The target was a type II toxin-antitoxin system HicA family toxin from the DPANN group.

Target sequence: MSGKKTRDGLDLNRILCVAQEMGVEIRTGGKHPYNLNYKGMRPCPIATSTHAKKMVVPWMAEATGLERTNLYQAIRRGYLN

Starting minibinder sequence: MSKTQRKAIRAAKRKLRKKGPYVFGSPPDMLEWIMETFGLSDDEAHDAFDVVYDYQEELIAALQ

Co-folded model of the target and the binder:
Amino acid sequence: MSGKKTRDGLDLNRILCVAQEMGVEIRTGGKHPYNLNYKGMRPCPIATSTHAKKMVVPWMAEATGLERTNLYQAIRRGYLN
Amino acid sequence: MSKTQRKAIRAAKRKLRKKGPYVFGSPPDMLEWIMETFGLSDDEAHDAFDVVYDYQEELIAALQ
């Protein structure tokens, strides 16, 4: 976990921390190292091969109603609030 | 990029042209279609997704 980054250079641990703050469930043990789960939505995969800006940020925006720019910056700093 | 990855990219681009830029739904839905339809590994599917997603965004931008 420590030091792992996505394809576009975002810290995996920071993504997971932001997800937990917004009430997204993190699941492991599937065909991807991590999956983000939120009510009725398609689970969102996260791995080092994932381009988080293209995969995770739009998904989180749909889940929360927050702006993509705010979510991207939250991930970069490692917290939402 | 493998022959199968290139085949997946071409097929996905054709689907976007023929059925429109929103045909796949969310980014995870696009990834799943690419991976399962062509039997790609997770890494291979993410490589292909990167190219297809950018193409989808080009098509959406062209509608503006």
């Amino acid at each position: 976990m420590s030091g792992k980054k996505t394809r576009d250079g975002l810290d995996l641990n920071r993504i997971l921390c932001v997800a937990q703050e917004m009430g997204v469930e993190i699941r492991t043990g599937g065909k991807h190292p991590y999956n983000l789960n939120y009510k009725g939505m398609r689970p969102c995969p996260i791995a080092t091969s994932t381009h988080a800006k293209k995969m995770v940020v739009p998904w989180m925006a749909e889940a929360t109603g927050l702006e993509r720019t705010n979510l991207y910056q939250a991930i970069r700093r490692g917290y939402l609030n | 990029m493998s022959k199968t990855q290139r085949k997946a990219i071409r097929a996905a681009k054709r689907k976007l042209r023929k059925k429109g830029p929103y045909v796949f739904g969310s980014p995870p839905d696009m990834l799943e279609w690419i991976m399962e339809t062509f039997g790609l590994s997770d890494d291979e599917a993410h490589d292909a997704f990167d190219v297809v997603y950018d193409y989808q965004e080009e098509l959406i931008a062209a509608l503006q």

Every structure and binding effect described here was predicted by computation, not measured.

The first variant carried D42→E, and predicted binding worsened sharply. In the binder's third helix, D42 had hydrogen-bonded to target H32 and S49. With glutamate, no reliable complex was modelled. The charge was unchanged, so the extra methylene probably pushed the carboxylate beyond its partners.

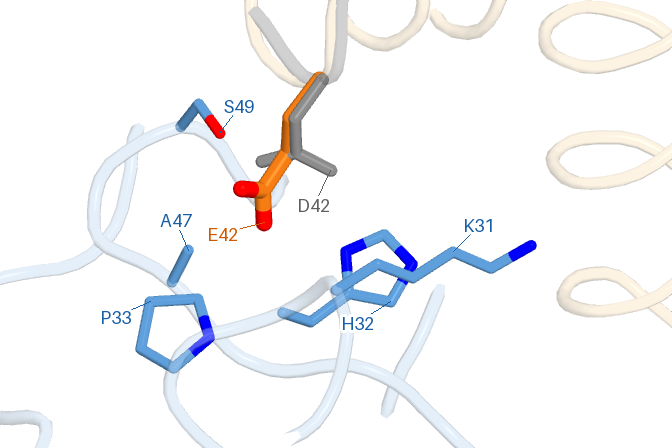
D42→E overlaid on the earlier pose near target H32 and S49, with the old side chain gray, the new one orange and target residues blue. Throughout, dashed lines are the polar contacts of just the one model drawn; only those that persist from model to model count as bonds in the text.

Once E36→R was made, the modelled interaction was severely undermined. E36, in the binder's second helix, had only grazed target K31, yet the variant could not be placed with confidence. A positive charge beside that lysine may have been repelled.

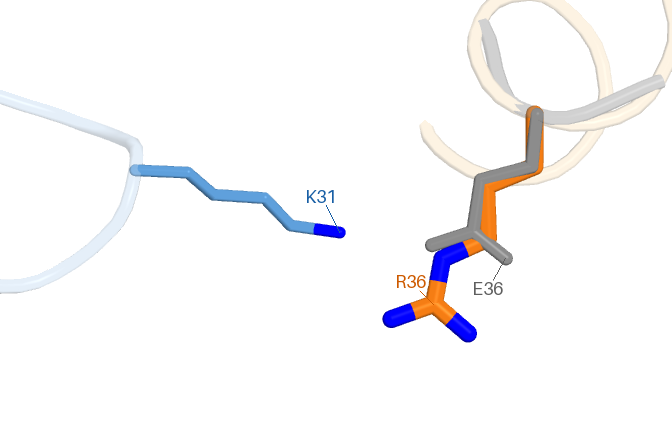
E36→R overlaid on the earlier pose beside target K31.

What E32→P and D54→N together produced was much weaker predicted binding. Binder E32 and D54 had formed salt bridges with target R42 and K54, respectively, and no dependable pose remained. Both charges were removed, and proline may also have distorted the second helix, but these effects could not be separated.

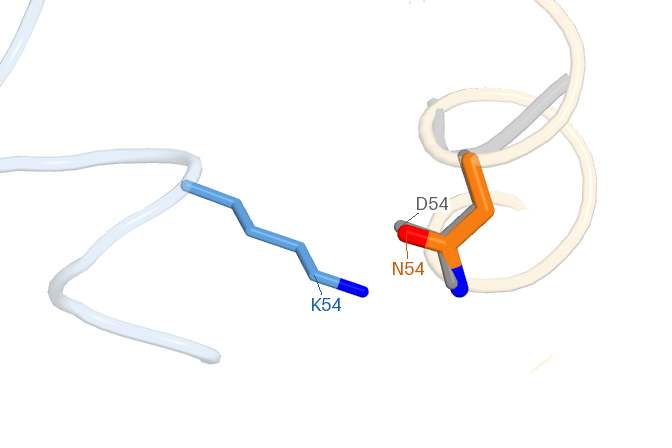
D54→N overlaid on the earlier pose beside target K54.

With E36→K in place, the binder was predicted to bind far more loosely than the starting design. As with arginine, a glancing contact with target K31 gave way to an uncertain pose, supporting the idea that positive charge was unwelcome here.

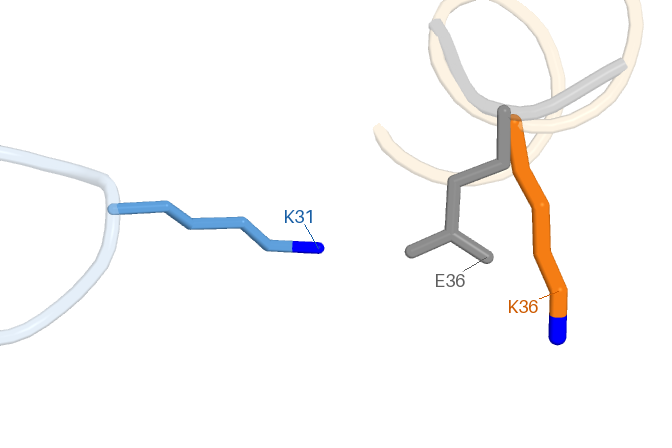
E36→K overlaid on the earlier pose beside target K31.

The D43→E mutant was expected to bind more avidly than the starting design, and became the best design so far. In the binder's third helix, D43 had brushed target R7 and S49, whereas E43 brushed only R7. A longer acid might have suited the arginine, but these faint contacts did not explain the gain.

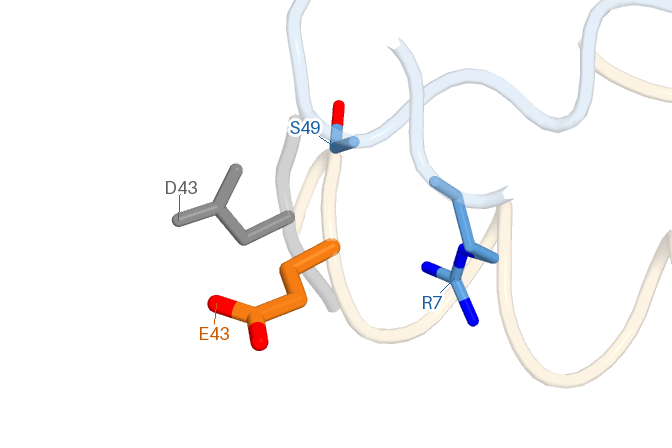
D43→E with target R7 and S49.

The E57→Q change seemed to hurt predicted binding badly. Binder E57, in the third helix, had formed a salt bridge with target R68, while the neutral glutamine found no lasting partner. Binder Y53 also lost its hydrogen bond to that arginine. Elsewhere, binder P28 left target P43 and binder L31 met target P45. Removing the charge may have unsettled the wider interface.

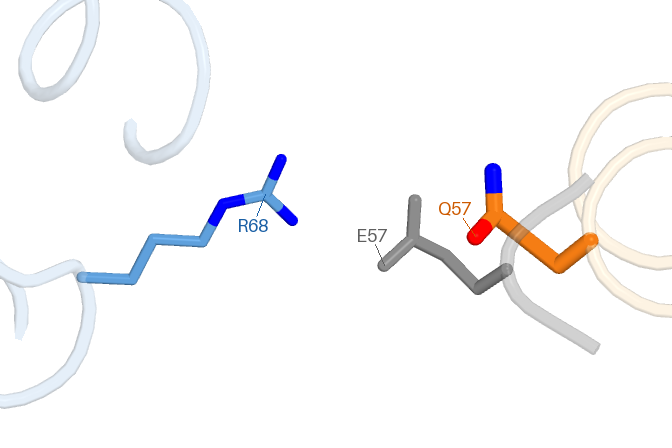
E57→Q with target R68.

For E43→H combined with Y53→F, predicted binding held about level, and neither mutation was kept. Binder position 43 traded a faint contact with target R7 for one with target S49. Binder F53 still rested against target K54 but lacked the hydroxyl that had bonded to target R68, suggesting that the ring mattered more than that bond.

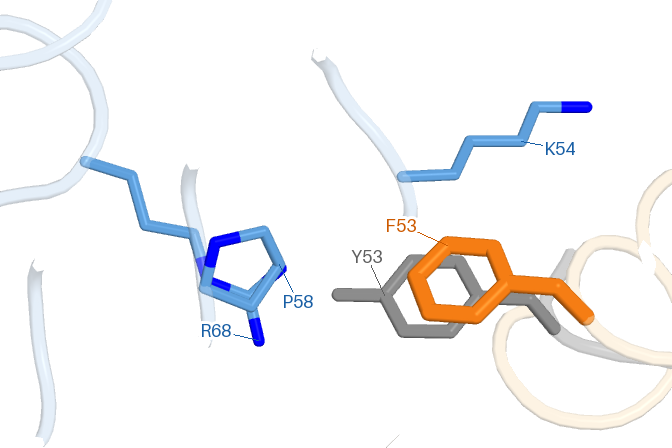
Y53→F with target K54, P58 and R68.

Once G25→P and Q56→M were made, the modelled interaction was strengthened, and both were carried forward. Neither binder position, 25 in a loop or 56 in the third helix, touched the target consistently before or after. Binder D50 gained packing and a salt bridge with target K54, while binder E57 lost its bridge to target R68. Proline may have stiffened the loop, but neither mutation was tested alone.

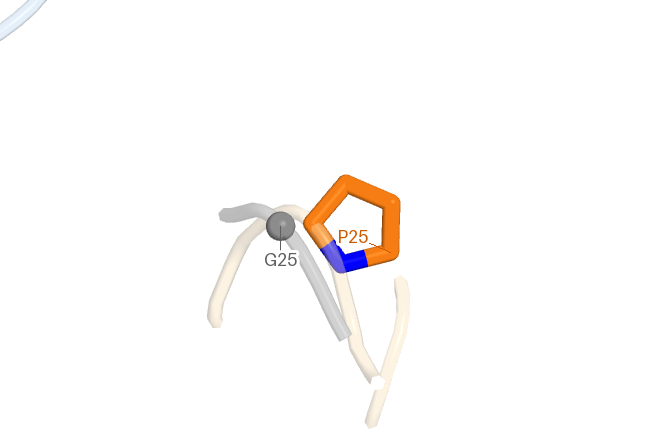
G25→P, with no target residue near enough to be drawn.

What L31→F produced was weaker predicted binding. In the binder's second helix, L31 had nestled against target P45 and M55. Phenylalanine kept those contacts and reached target H32, but binder P28 lost its packing against target P43 and P45, as did binder D42 against target H32. The larger ring apparently crowded its neighbours.

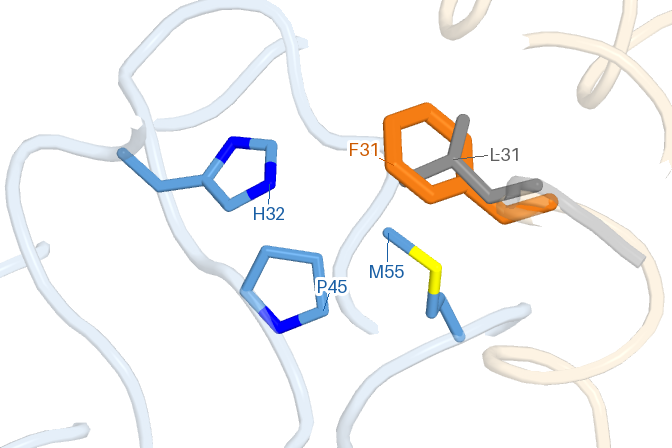
L31→F with target H32, P45 and M55.

With H46→K and F49→L in place, the binder was predicted to bind much more loosely. In its third helix, H46 had lain against target S49 and T50, hydrogen-bonding to the latter, and binder F49 had covered target K54 and M55. No convincing complex emerged. Losing both rings plausibly spoiled a close fit, though either mutation could have been responsible.

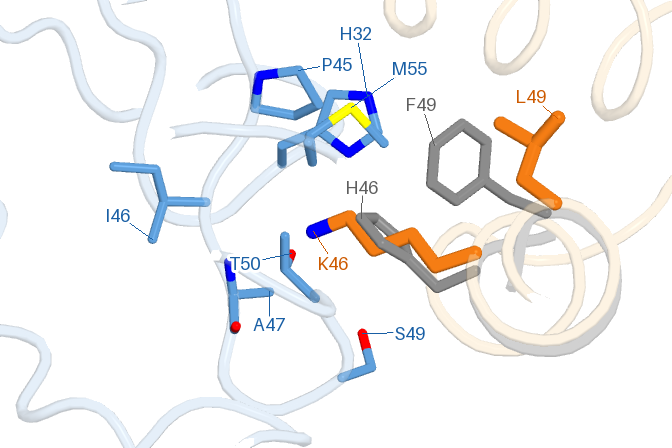
H46→K and F49→L overlaid on the earlier pose near target H32, S49, T50 and M55.

The E32→Y mutant was expected to bind more avidly than the best design so far, and replaced it. Binder E32 had formed salt bridges with target K31 and R42, whereas tyrosine leaned on target H32 and hydrogen-bonded to it. Binder E57 regained its bridge to target R68, while binder M35 lost its packing against target H32 and binder E36 lost a bridge to target K31. A ring offering both packing and a hydrogen bond may have outweighed the lost charge pairs.

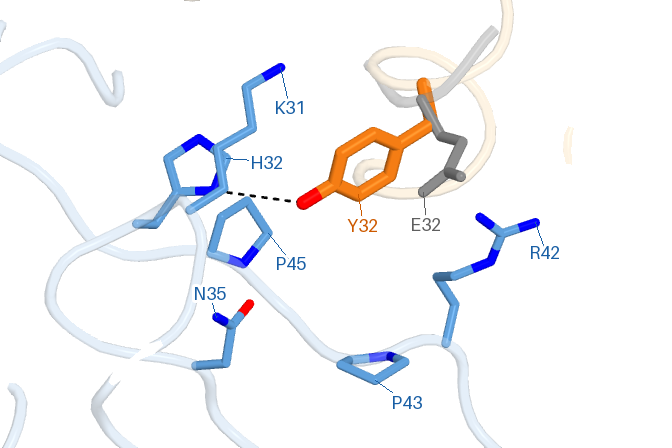
E32→Y with target K31, H32 and R42.

The P27→L change seemed to do great harm to predicted binding. In the binder's second helix, P27 had sat against target M55 and P58, and leucine retained only the latter contact. Proline's compact, rigid ring probably fitted this hydrophobic patch or set the local backbone shape.

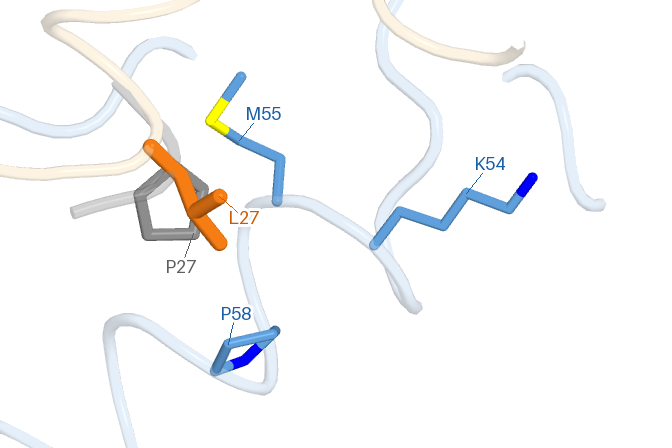
P27→L with target K54, M55 and P58.

For Y32→E combined with D50→Y, predicted binding worsened greatly. Binder E32 still hydrogen-bonded to target H32 but lacked the ring's packing. Binder D50 had formed a salt bridge with target R7 and hydrogen bonds with target H51 and K54. Tyrosine lost the bridge, lay across target T50, H51 and K54, and bonded to that histidine's backbone. Among other shifts, binder F49 left target K54. Reversing a favourable mutation probably contributed, so the cost of D50→Y alone remained unknown.

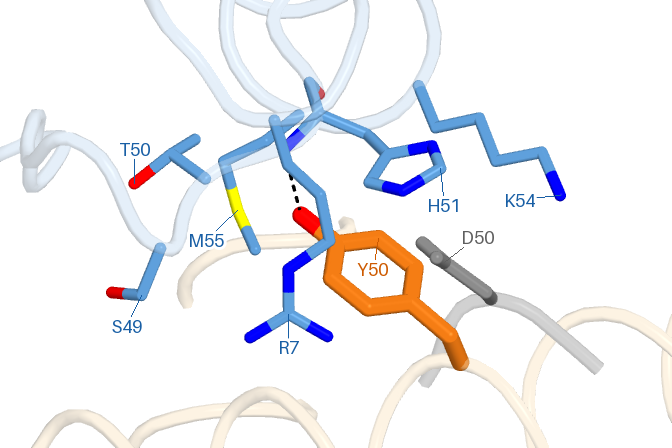
D50→Y with target R7, T50, H51 and K54.

Once D42→K and Y53→E were made, the modelled interaction was severely undermined. Binder D42 had bonded to target H32 and S49, and binder Y53 had engaged target K54 and R68. The variant had no trustworthy pose. Since even glutamate had been poorly tolerated at position 42, the long, positive lysine was a likely cause, although losing the ring at 53 may also have mattered.

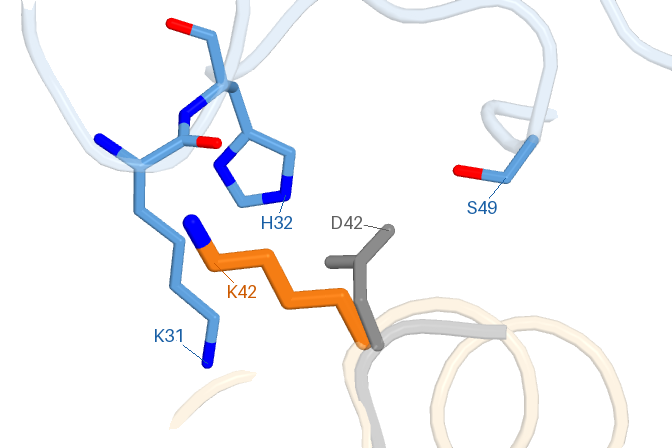
D42→K overlaid on the earlier pose near target K31, H32 and S49.

What L31→I produced was essentially unaltered predicted binding, and leucine was retained. Both side chains touched target M55, and a new hydrogen bond from binder Y32 to target N35 brought no clear benefit. The site appeared to accept an aliphatic residue of equal size more readily than phenylalanine.

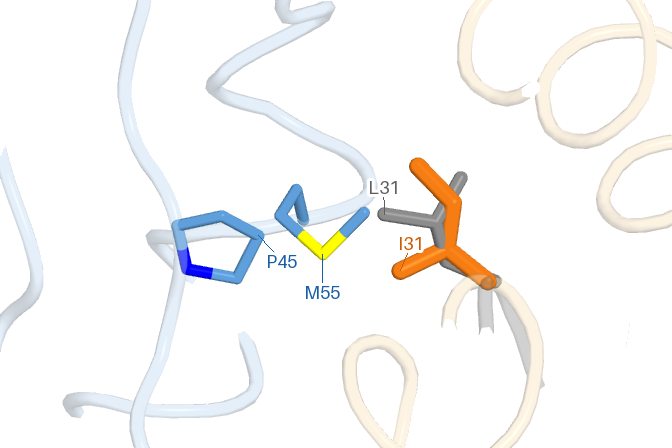
L31→I with target P45 and M55.

With P27→I in place, the binder was predicted to bind far more loosely. Isoleucine kept target M55 but lost target P58, the reverse of leucine, and new packing between binder M35 and target K31 did not compensate. Neither replacement spanned the patch as proline had, so hydrophobicity alone seemed insufficient.

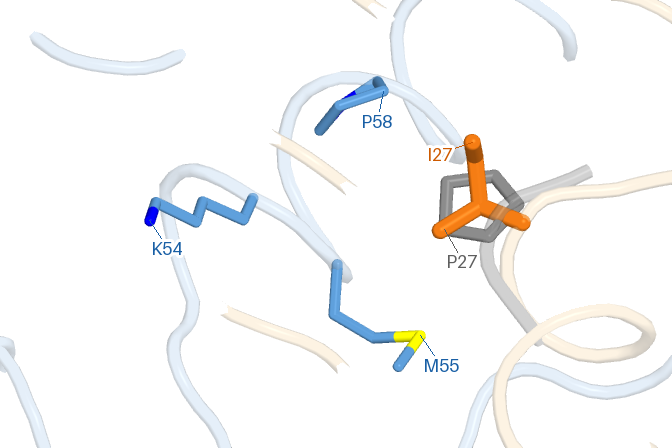
P27→I with target K54, M55 and P58.

The P28→W mutant was expected to bind much less avidly than the best design so far. In the binder's second helix, P28 had been tucked among target R42, P43, C44, P45, M55 and W59. The variant could not be positioned reliably, probably because the indole was too large for that space.

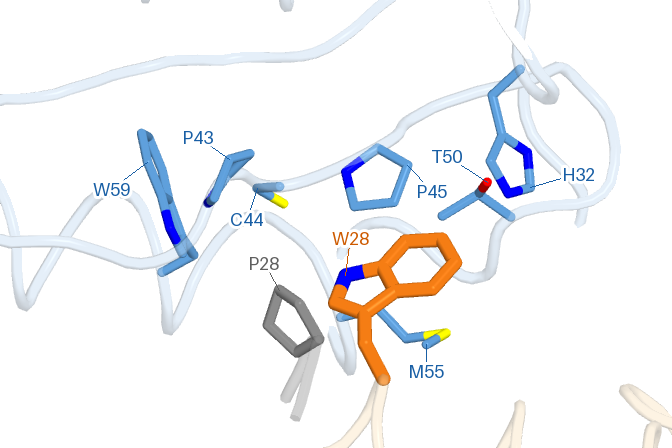
P28→W with target P43, C44, P45, M55 and W59.

The E57→Y change seemed to hurt predicted binding. The binder's salt bridge to target R68 became a hydrogen bond. Together with the glutamine result, this suggested a preference for negative charge here, even though the bridge had not appeared in every improved design.

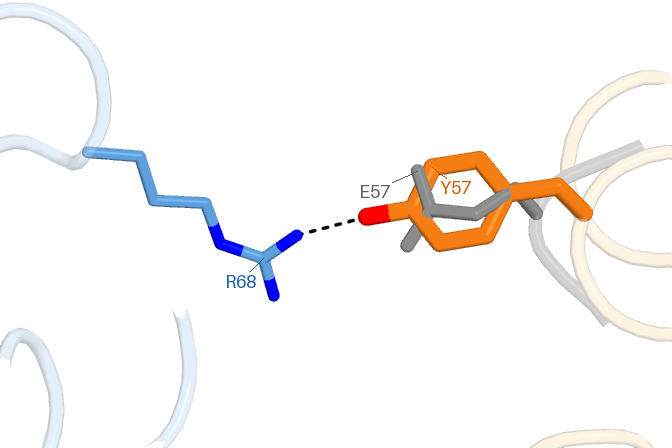
E57→Y with target R68.

For P28→A, predicted binding worsened sharply. Of proline's partners, alanine kept only target R42. Binder L31 picked up target P45, but binder Y32 lost its packing against target H32 and binder D50 lost its bridge to target R7. Alanine probably underfilled the space that tryptophan had overfilled, and both lacked proline's rigidity.

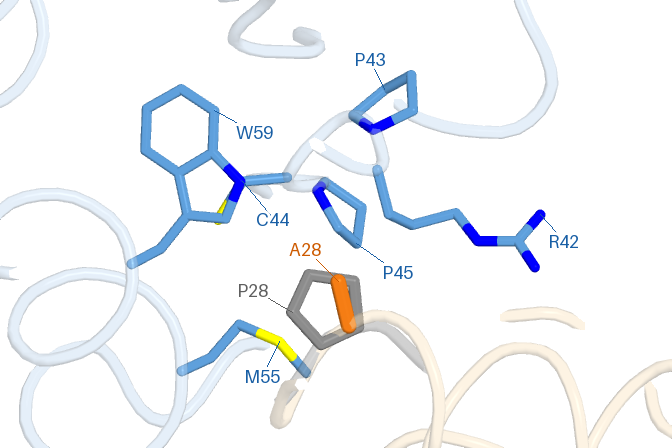
P28→A with target R42, P43, C44, P45, M55 and W59.

The best design overall carried G25→P, E32→Y, D43→E and Q56→M. It was predicted to bind far better than the starting design, with a confidently modelled interface.

Final sequence: MSKTQRKAIRAAKRKLRKKGPYVFPSPPDMLYWIMETFGLSDEEAHDAFDVVYDYMEELIAALQ

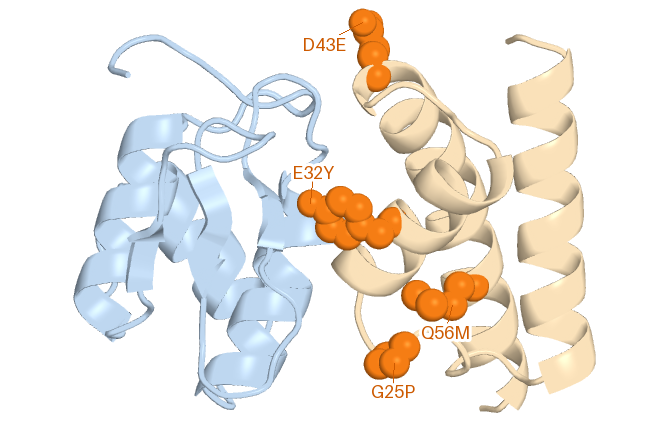
The whole final complex, with the target pale blue, the binder pale orange and the side chains that differ from the start as orange spheres.

Against this target, the predictions favoured compact, closely fitted residues on the binder's second helix: prolines at 27 and 28 against the hydrophobic patch around target M55, and leucine or isoleucine at 31. Beside them, tyrosine at 32 suited target H32. On the third helix, they favoured a short aspartate at 42 for target H32 and S49, glutamate at 43, and an acid at 57 facing target R68. Binder H46, F49, D50, D54 and a ring at 53 also appeared useful, as did P25 with M56 away from the interface, but these were tested only in paired mutations. Binder D29 and D47 formed salt bridges with target R42 and R7, respectively, and were never varied. The predictions disfavoured positive charge at binder position 36, a longer side chain at 42, a bulky ring at 31, a neutral residue at 57, and every replacement tried for the prolines at 27 and 28.